A leucine on one of the target's helices lay in the middle of the site, with small and nonpolar residues around it and an acidic loop nearby. The target was a carrier domain-containing protein from Nocardia asteroides, possibly just one domain of it, and the binder was a 124-residue nanobody. The structures and binding effects described here were a prediction model's presumably sensible estimates, and none was measured.

Target sequence: MTHAELVSKLVEILGEVTEGAVPPNVDTTGPQSIRALKLTSVKLLAFMVEVEDVLGIEWDDDMAPDTTASFEALAGYIYRQQQEAGAR

Starting nanobody: DVQLVESGGGLVQPGGSLRLSCAYSGSSVRVYIVDWYRQAPGKERELVAGIPLVSWLPADSTNYADSVKGRFTISRDSAKNTVYLQMNSLKPEDTAVYYCNALTIVRITEYYYWGQGTQVTVSS

Folding the sequences together gives this model.
Amino acid sequence: MTHAELVSKLVEILGEVTEGAVPPNVDTTGPQSIRALKLTSVKLLAFMVEVEDVLGIEWDDDMAPDTTASFEALAGYIYRQQQEAGAR
Amino acid sequence: DVQLVESGGGLVQPGGSLRLSCAYSGSSVRVYIVDWYRQAPGKERELVAGIPLVSWLPADSTNYADSVKGRFTISRDSAKNTVYLQMNSLKPEDTAVYYCNALTIVRITEYYYWGQGTQVTVSS
Repeated sequence: MTHAELVSKLVEILGEVTEGAVPPNVDTTGPQSIRALKLTSVKLLAFMVEVEDVLGIEWDDDMAPDTTASFEALAGYIYRQQQEAGAR
Repeated sequence: DVQLVESGGGLVQPGGSLRLSCAYSGSSVRVYIVDWYRQAPGKERELVAGIPLVSWLPADSTNYADSVKGRFTISRDSAKNTVYLQMNSLKPEDTAVYYCNALTIVRITEYYYWGQGTQVTVSS
């Protein structure tokens, strides 16, 4: 998937996890676009786990905390992980 | 299913120390958060401390009840699948059964698992 497609997919999943509280037109720009939503730890956890399930990936246990701060950073992490799997 | 086994409870004098252990295991689900709770006779179960088992949760996810701050320390050893509660400067009011609690997520739903508890008695 492209980075832009990943951002769109992340917004879709977050909308499902938050039961519509995060709308499809949420601002995805900037380095704090997820952190600014002030999700509870449980909602952020549920989002991250659902992303793993939908995209068939595993988060690294030592992933940097700022990776979850924005849609762009998180999509970038996923994109790089997909490129590394393909480069094998 | 997750299984939790607490250990390290016992009888200790005021001012003493104990270290509780919570060993967690399960073949099909991942544990994301472990909390310690306690329940004194005639009281409701209360949160004592919690720790995330993954790095991508916010740093403030490690937390303590006000009544234990500065005296208790929660820590983890992921290689041993174990969470510890180091309890220092113990007081008679810390007397309780201590339970560990594990949070898992399956398909956006939270599941909580409990251990059987370990008794801590602080008495002179």

Residues were numbered sequentially along each chain, without an antibody numbering scheme. That central leucine, the target's Leu45, was covered at the start by the nanobody's Tyr32 from CDR1, Trp56 and Leu57 from CDR2, and Leu103 and Ile105 from CDR3. The binder's Arg30 and Ser55 reached the acidic loop around the target's Asp61. A script chose the mutations, all in the nanobody, and each variant was built on and compared with the incumbent, the best design up to that point.

## Variant 1: R107T

R107T, in CDR3, ranked about level with the starting design. Arg107 had only grazed the target's Glu50 and Asp53, and the shorter, neutral threonine just brushed Glu50. Elsewhere the binder's Ile33, Ile105 and Ile108 picked up contacts with the target's Leu45, Ala46 and Val17, respectively, to no net benefit. A positive charge merely near acidic residues apparently contributed little. The starting design remained the incumbent.

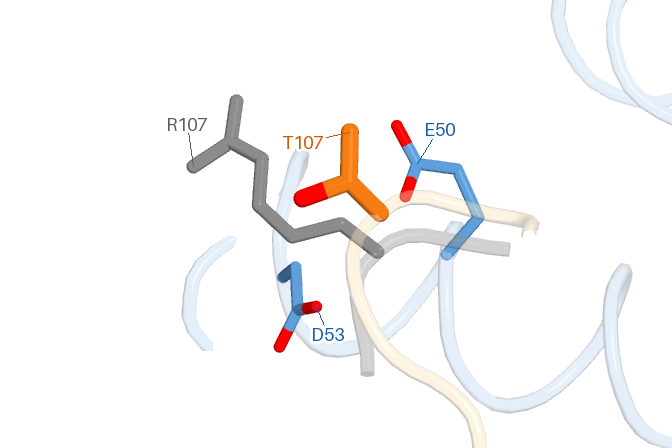
R107T beside the target's Glu50 and Asp53, with the old side chain in gray, the new one in orange and target residues in blue. These views use one predicted model apiece and draw its polar contacts as dashes; the text counts only contacts that most of the models share.

## Variant 2: S55D+L57M+I105F

S55D+L57M+I105F was predicted to bind better. In CDR2, Ser55 had hydrogen-bonded to the backbone of the target's Asp61 and Met63 and rested against Asp62, whereas the aspartate made only slight contact with Asp61 in this model. Leu57 had touched Leu45 alone, and the longer, more flexible methionine spread across Ser41, Leu44 and Leu45. In CDR3, Phe105 kept the isoleucine's contacts with Leu45 and Val49 and added Ala46.

The binder's Ile33 also met Leu45, and Arg107 formed a salt bridge with Glu50. Wider coverage of the nonpolar helix face was a plausible source of the gain, although this variant could not divide the credit. All three mutations were carried forward.

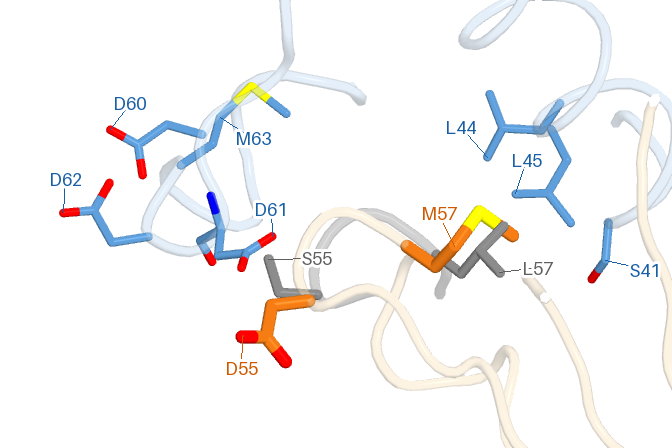
L57M and S55D with the target's Ser41, Leu44, Leu45 and Asp60 through Met63.

## Variant 3: I108R

With I108R in CDR3, the design ranked far better. Isoleucine had lain against the target's Glu50 with no means of answering its charge. Arginine kept that contact and formed salt bridges with both Glu50 and Glu16. Its long stem and broad, positively charged tip probably suited a spot where two carboxylates were within reach.

The binder's Arg107 gave up its own bridge to Glu50, while Trp56 gained contact with the target's Thr68, including a hydrogen bond involving the backbone. This variant became the incumbent.

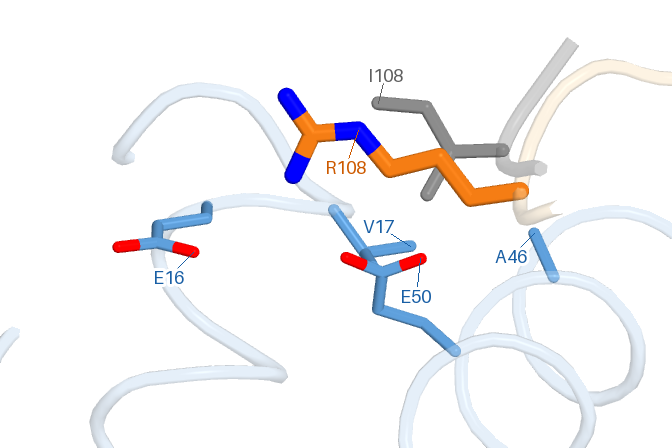
I108R among the target's Glu16, Val17, Ala46 and Glu50.

## Variant 4: R30K

The conservative CDR1 mutation R30K ranked better. Arginine and lysine each formed a salt bridge with the target's Asp61, so the visible differences lay next door in CDR2. There Val54 came to rest on Asp61, and Trp56 gained a backbone-to-backbone hydrogen bond with the target's Met63. The smaller charged tip of lysine may have let CDR2 settle closer to the acidic loop. Lys30 joined the incumbent.

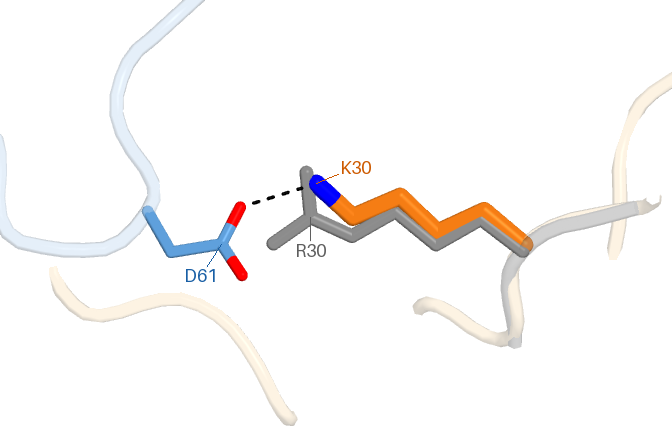
R30K next to the target's Asp61.

## Variant 5: F105Q

F105Q was predicted to bind far worse and was dropped. Glutamine reached the same target residues as phenylalanine, namely Leu45, Ala46 and Val49, but it laid a polar amide on side chains that could not hydrogen-bond to it. The binder's Ile33, Trp56 and Met57 all lost contact with Leu45. New contacts from Leu103 to Leu45 and from the framework's Ser61 to the target's Ser41 did not compensate. The ring seemed to help organize the packing around it.

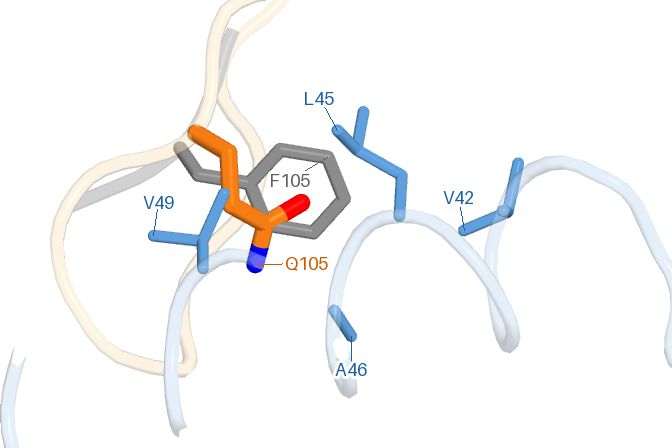
F105Q over the target's Val42, Leu45, Ala46 and Val49.

## Variant 6: M57N

M57N, in CDR2, ranked worse than the incumbent. Methionine had lain across the target's Ser41, Leu44 and Leu45. Asparagine still touched both leucines and made a hydrogen bond to Ser41, which the binder's Ala59 now also contacted. However, Trp56 lost its backbone bond to the target's Met63, and Pro58 lost a contact it had acquired with the target's Arg35. One exposed hydrogen bond was probably a poor trade for nonpolar cover over the leucines, and Met57 stayed.

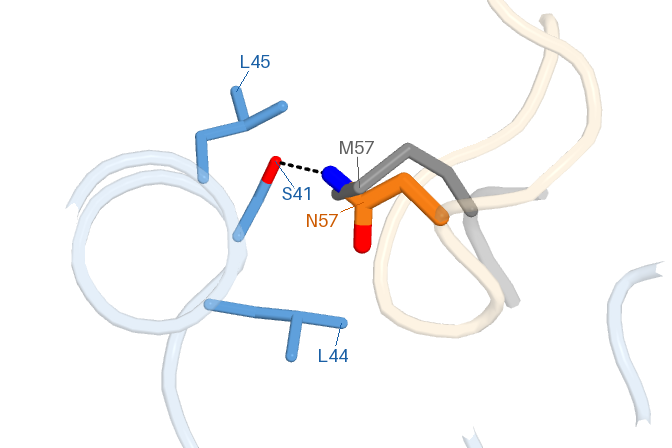
M57N with the target's Ser41, Leu44 and Leu45.

## Variant 7: V54Y+P58L+R108V

The combination V54Y+P58L+R108V ranked far worse. In CDR2, tyrosine at 54 touched the target's Asp61, as valine had. Pro58 had sat against Arg35 and Leu44, but leucine left both and only skimmed Pro65. In CDR3, valine at 108 stayed against Glu50 without either of the arginine's salt bridges.

The hold on the acidic loop also loosened. Lys30 lost its bridge to Asp61, and Asp55 lost the backbone hydrogen bond to Asp61 and the contact with Asp62 that it had in the incumbent. With losses in several places, no single mutation could be blamed, and none was kept.

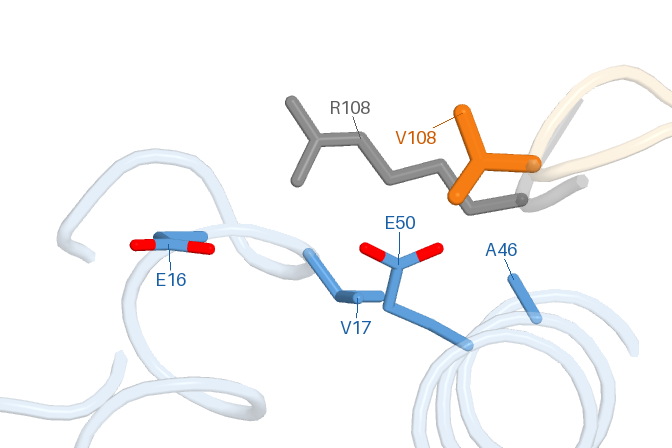
R108V with the target's Glu16, Val17, Ala46 and Glu50.

## Variant 8: F105M+R108A+Y112W

Predicted binding was worse for F105M+R108A+Y112W, all in CDR3. Methionine at 105 retained the contacts with the target's Leu45, Ala46 and Val49 and added Val42. Tryptophan at 112 leaned on Val42, which tyrosine had hardly reached. Alanine at 108 touched Ala46 and Glu50 but could form no salt bridges. The extra nonpolar contact may have failed to repay the loss of the charge pairs and the phenyl ring, though the effects could not be separated. The incumbent stood.

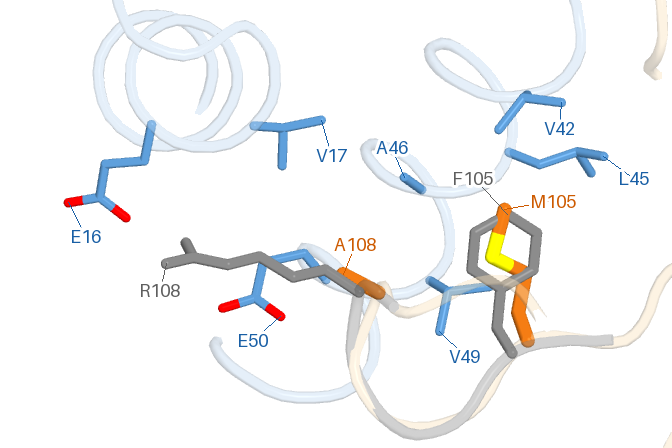
F105M and R108A with the target's Glu16, Val17, Val42, Leu45, Ala46, Val49 and Glu50.

## Variant 9: F105L

F105L ranked far worse. Leucine contacted the target's Leu45, Ala46 and Val49 just as phenylalanine had, and the only contact lost was between the binder's Pro58 and the target's Arg35. That hardly explained so large a drop. Being hydrophobic was evidently not enough at this position, and the broad, flat ring may have fitted the helix more closely than a branched chain could. Phe105 was retained.

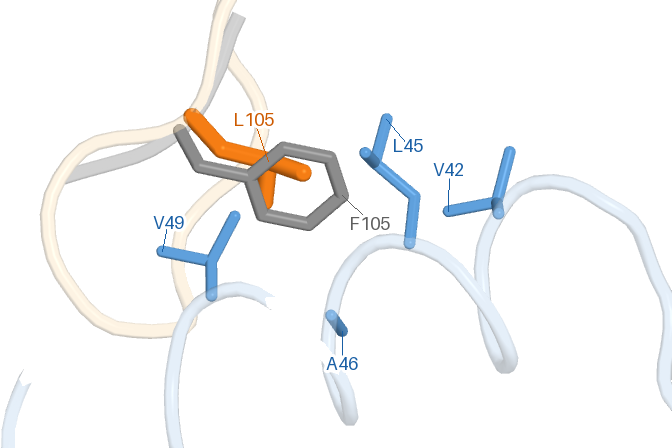
F105L facing the target's Val42, Leu45, Ala46 and Val49.

## Variant 10: W56Y

Exchanging one CDR2 aromatic for another, W56Y, gave a design predicted to bind worse. Tryptophan had spanned the target's Leu45, Met48, Asp61, Met63 and Thr68. Tyrosine kept most of this, including the hydrogen bond with Thr68, and touched the target's Trp59 in place of Asp61. The backbone bond with Met63 disappeared, as did the contact between the binder's Val54 and Asp61. The larger indole probably filled the space between helix and loop better, holding the backbone in position to pair. The mutation was discarded.

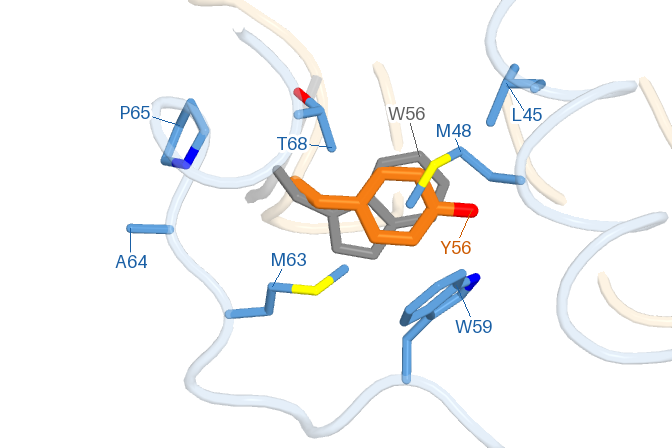
W56Y among the target's Leu45, Met48, Trp59, Met63, Ala64, Pro65 and Thr68.

## Variant 11: F105D

F105D ranked far below the incumbent and was not kept. Of the ring's contacts with the target's Leu45, Ala46 and Val49, aspartate held only Val49. The nanobody moved on the target, and its Ile33, Trp56 and Met57 came away from Leu45, as they had with glutamine. A short, charged side chain is costly to bury against nonpolar residues, and the target's nearby Glu50 may have added repulsion.

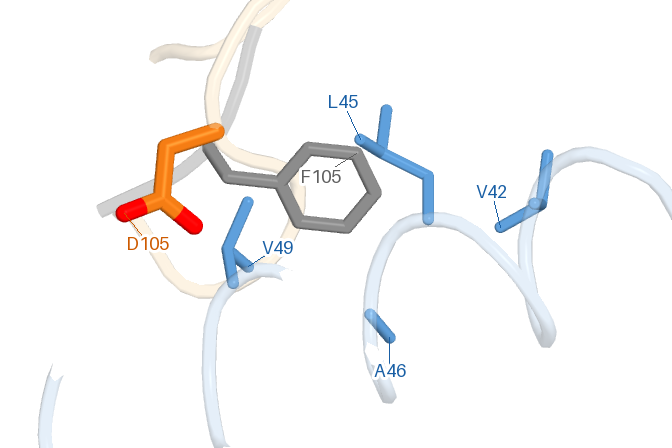
F105D near the target's Val42, Leu45, Ala46 and Val49.

## Variant 12: Y32V

For Y32V, in CDR1, the prediction was far worse. Tyr32 had covered the target's Leu45 and Val49. With valine, the model could not place the nanobody reliably, so there were no new contacts to interpret. Valine was presumably too short to stand in for the ring on this patch. The incumbent kept Tyr32.

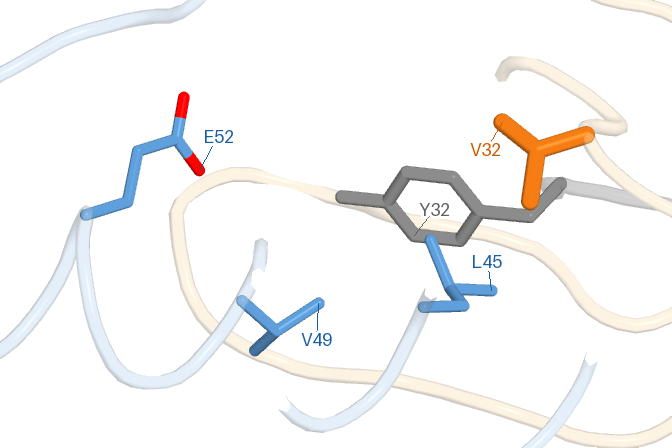
Y32V with the target's Leu45, Val49 and Glu52.

## Variant 13: F105I

F105I, which restored the starting residue, ranked worse and was set aside. Isoleucine touched the target's Leu45, Ala46 and Val49, as phenylalanine did, so the contacts gave no explanation. The reversal did isolate one mutation from variant 2, showing that Phe105 was favored in its own right in the incumbent. Isoleucine cost less than leucine had, which suggested that shape mattered even between side chains of equal size.

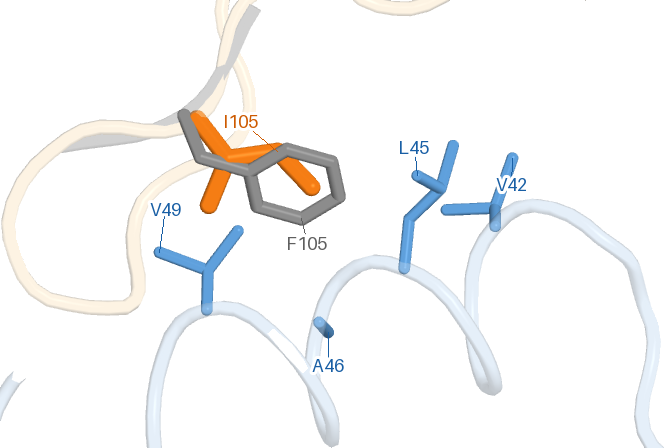
F105I against the target's Val42, Leu45, Ala46 and Val49.

## Variant 14: D55Y

D55Y, in CDR2, was predicted to bind worse. Asp55 had made a backbone-to-backbone hydrogen bond with the target's Asp61 and rested on Asp62, while tyrosine made only glancing contact with Asp61, Met63 and Pro65. The binder's Val54 and Trp56 both lost Asp61, and Trp56 lost its backbone bond to Met63. Aspartate was an unlikely charge partner for an acidic loop, so its advantage probably lay in being small and allowing the two backbones to meet. Asp55 stayed.

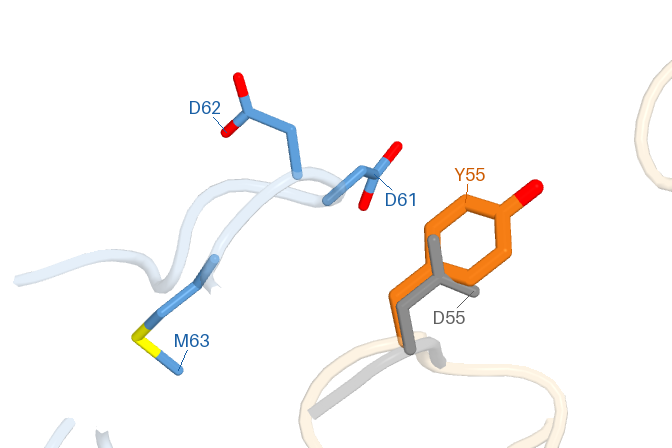
D55Y beside the target's Asp61, Asp62 and Met63.

## Variant 15: P58V

The ranking was far worse with P58V in CDR2. Proline had nestled against the target's Arg35 and Leu44, whereas valine found no lasting partner. The binder's Asp60 and Ser61 gained hydrogen bonds to the target's Ser41, but Tyr32 lost Val49, Ile33 lost Leu45, and Trp56 lost Asp61. Proline restricts the backbone, and such scattered losses suggested that it held CDR2 in a shape on which the wider interface depended. Leucine had also left this spot in variant 7. Pro58 was kept.

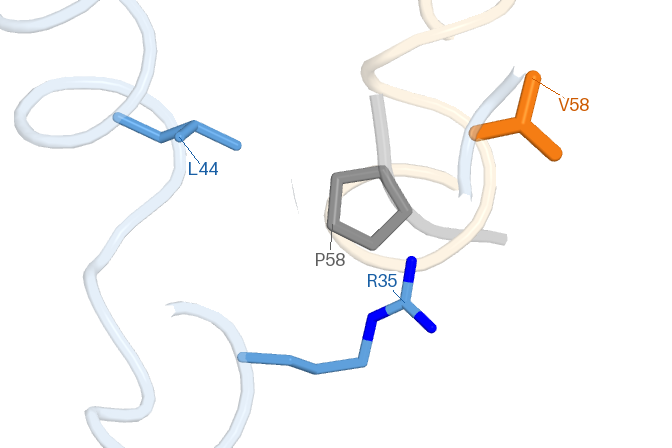
P58V with the target's Arg35 and Leu44.

## Variant 16: K30A+F105Y+R108K

K30A+F105Y+R108K ranked far worse, and no trustworthy arrangement of the complex emerged. In the incumbent, Lys30 had paired with the target's Asp61, Phe105 had covered Leu45, Ala46 and Val49, and Arg108 had bridged Glu16 and Glu50. The mutations removed the first charge, added a hydroxyl to the ring, and narrowed the charged tip at 108. Any of these could have contributed, so tyrosine at 105 and lysine at 108 could not be judged individually. All three were dropped.

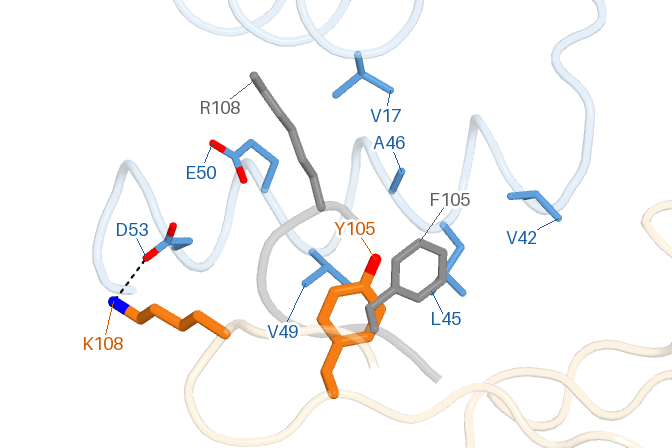
F105Y and R108K with the target's Val17, Val42, Leu45, Ala46, Val49, Glu50 and Asp53.

## Variant 17: Y32R

Y32R was predicted to bind far worse. Arginine kept the tyrosine's contact with the target's Leu45 and formed a salt bridge with Glu52, but it left Val49. The binder's Ser61 gained a hydrogen bond to Ser41, while Val54 lost Asp61. Together with the valine result, this suggested that position 32 needed a broad ring over the nonpolar patch, which a new charge pair could not replace. The incumbent was unchanged.

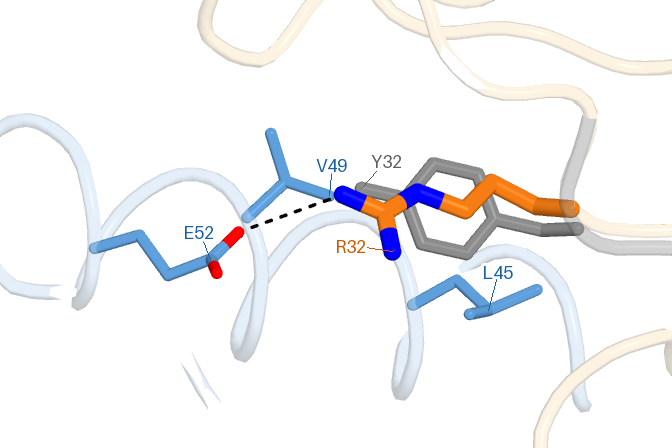
Y32R near the target's Leu45, Val49 and Glu52.

## Variant 18: E110L

E110L, in CDR3, ranked far worse and was rejected. Glutamate and leucine both lay against the target's Val42, for which leucine might have seemed the more natural partner. Yet the binder's Ile33 lost Leu45, and Met57 lost both Leu44 and Leu45. The local contact did not account for this, though glutamate may have helped maintain the conformation of CDR3.

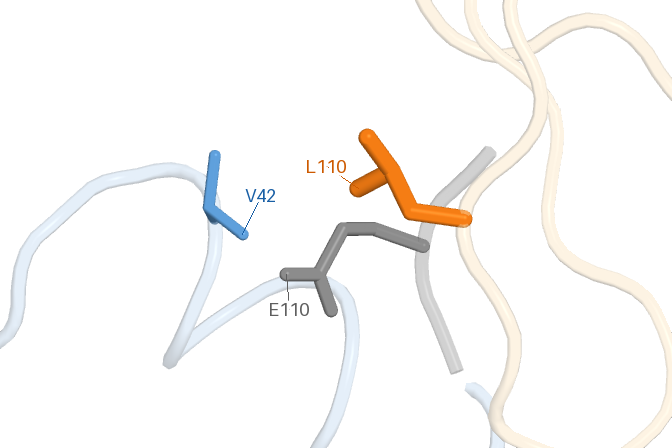
E110L next to the target's Val42.

## Variant 19: D55I

With D55I, predicted binding was far worse. Isoleucine touched the target's Asp61 and Asp62 but lacked the backbone hydrogen bond that Asp55 had made with Asp61. As with tyrosine, the binder's Val54 and Trp56 left Asp61, and Trp56 lost its backbone bond to Met63. Both bulkier replacements thus undid the same pairing, and isoleucine's branching close to the backbone may have made it the harder one to accommodate. The mutation was not adopted.

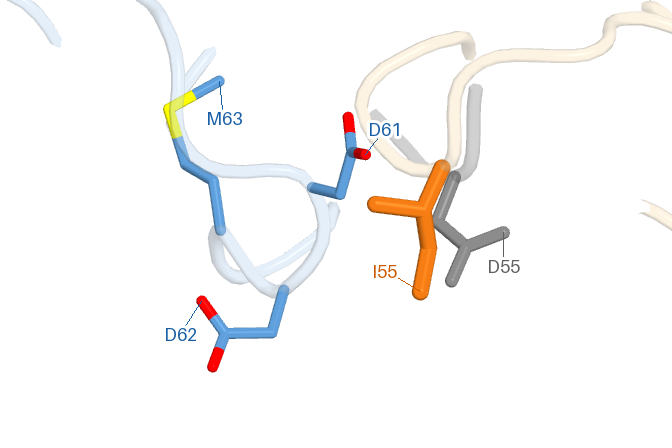
D55I with the target's Asp61, Asp62 and Met63.

## The final design

The best design overall was variant 4, carrying R30K+S55D+L57M+I105F+I108R. It ranked far better than the starting nanobody, and its interface was predicted with confidence.

Final nanobody: DVQLVESGGGLVQPGGSLRLSCAYSGSSVKVYIVDWYRQAPGKERELVAGIPLVDWMPADSTNYADSVKGRFTISRDSAKNTVYLQMNSLKPEDTAVYYCNALTFVRRTEYYYWGQGTQVTVSS

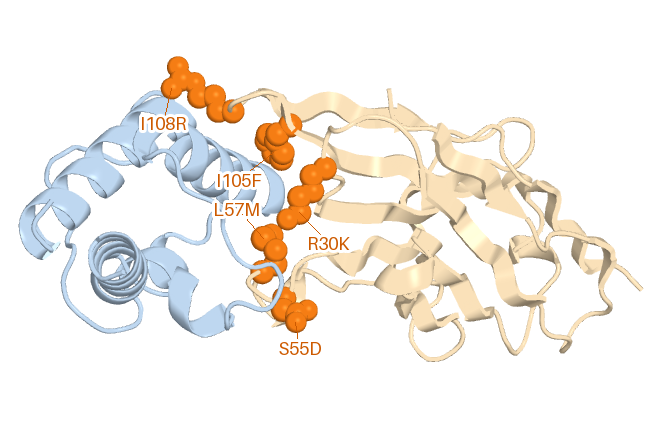
The whole final complex, with the target in pale blue, the binder in pale orange and the side chains that differ from the start as orange spheres.

## What the target wanted

The predictions favored broad nonpolar cover over the target's Leu45 and its neighbors. This came from the binder's Tyr32 and Phe105 on the Val49 side, Trp56 toward Met48 and Met63, and Met57 across Leu44, with Ile33 also touching Leu45. Smaller or more polar replacements at 32, 56, 57 and 105 ranked worse, even when they touched the same residues or added a hydrogen bond or salt bridge.

At the acidic edges, the predictions favored well-placed positive charges: arginine at 108 between the target's Glu16 and Glu50, and lysine at 30 against Asp61. Position 107 appeared indifferent when tested in the starting design. In CDR2, a small residue at 55 and proline at 58 seemed to support the fit against the target's loop, including the backbone pairing with Asp61 and Met63. Aspartate served at 55, although it was never compared with serine on its own.

The changes to avoid, by these predictions, were bulk at 55, loss of Pro58, loss of the rings at 32 and 105, and leucine in place of Glu110 beside the target's Val42.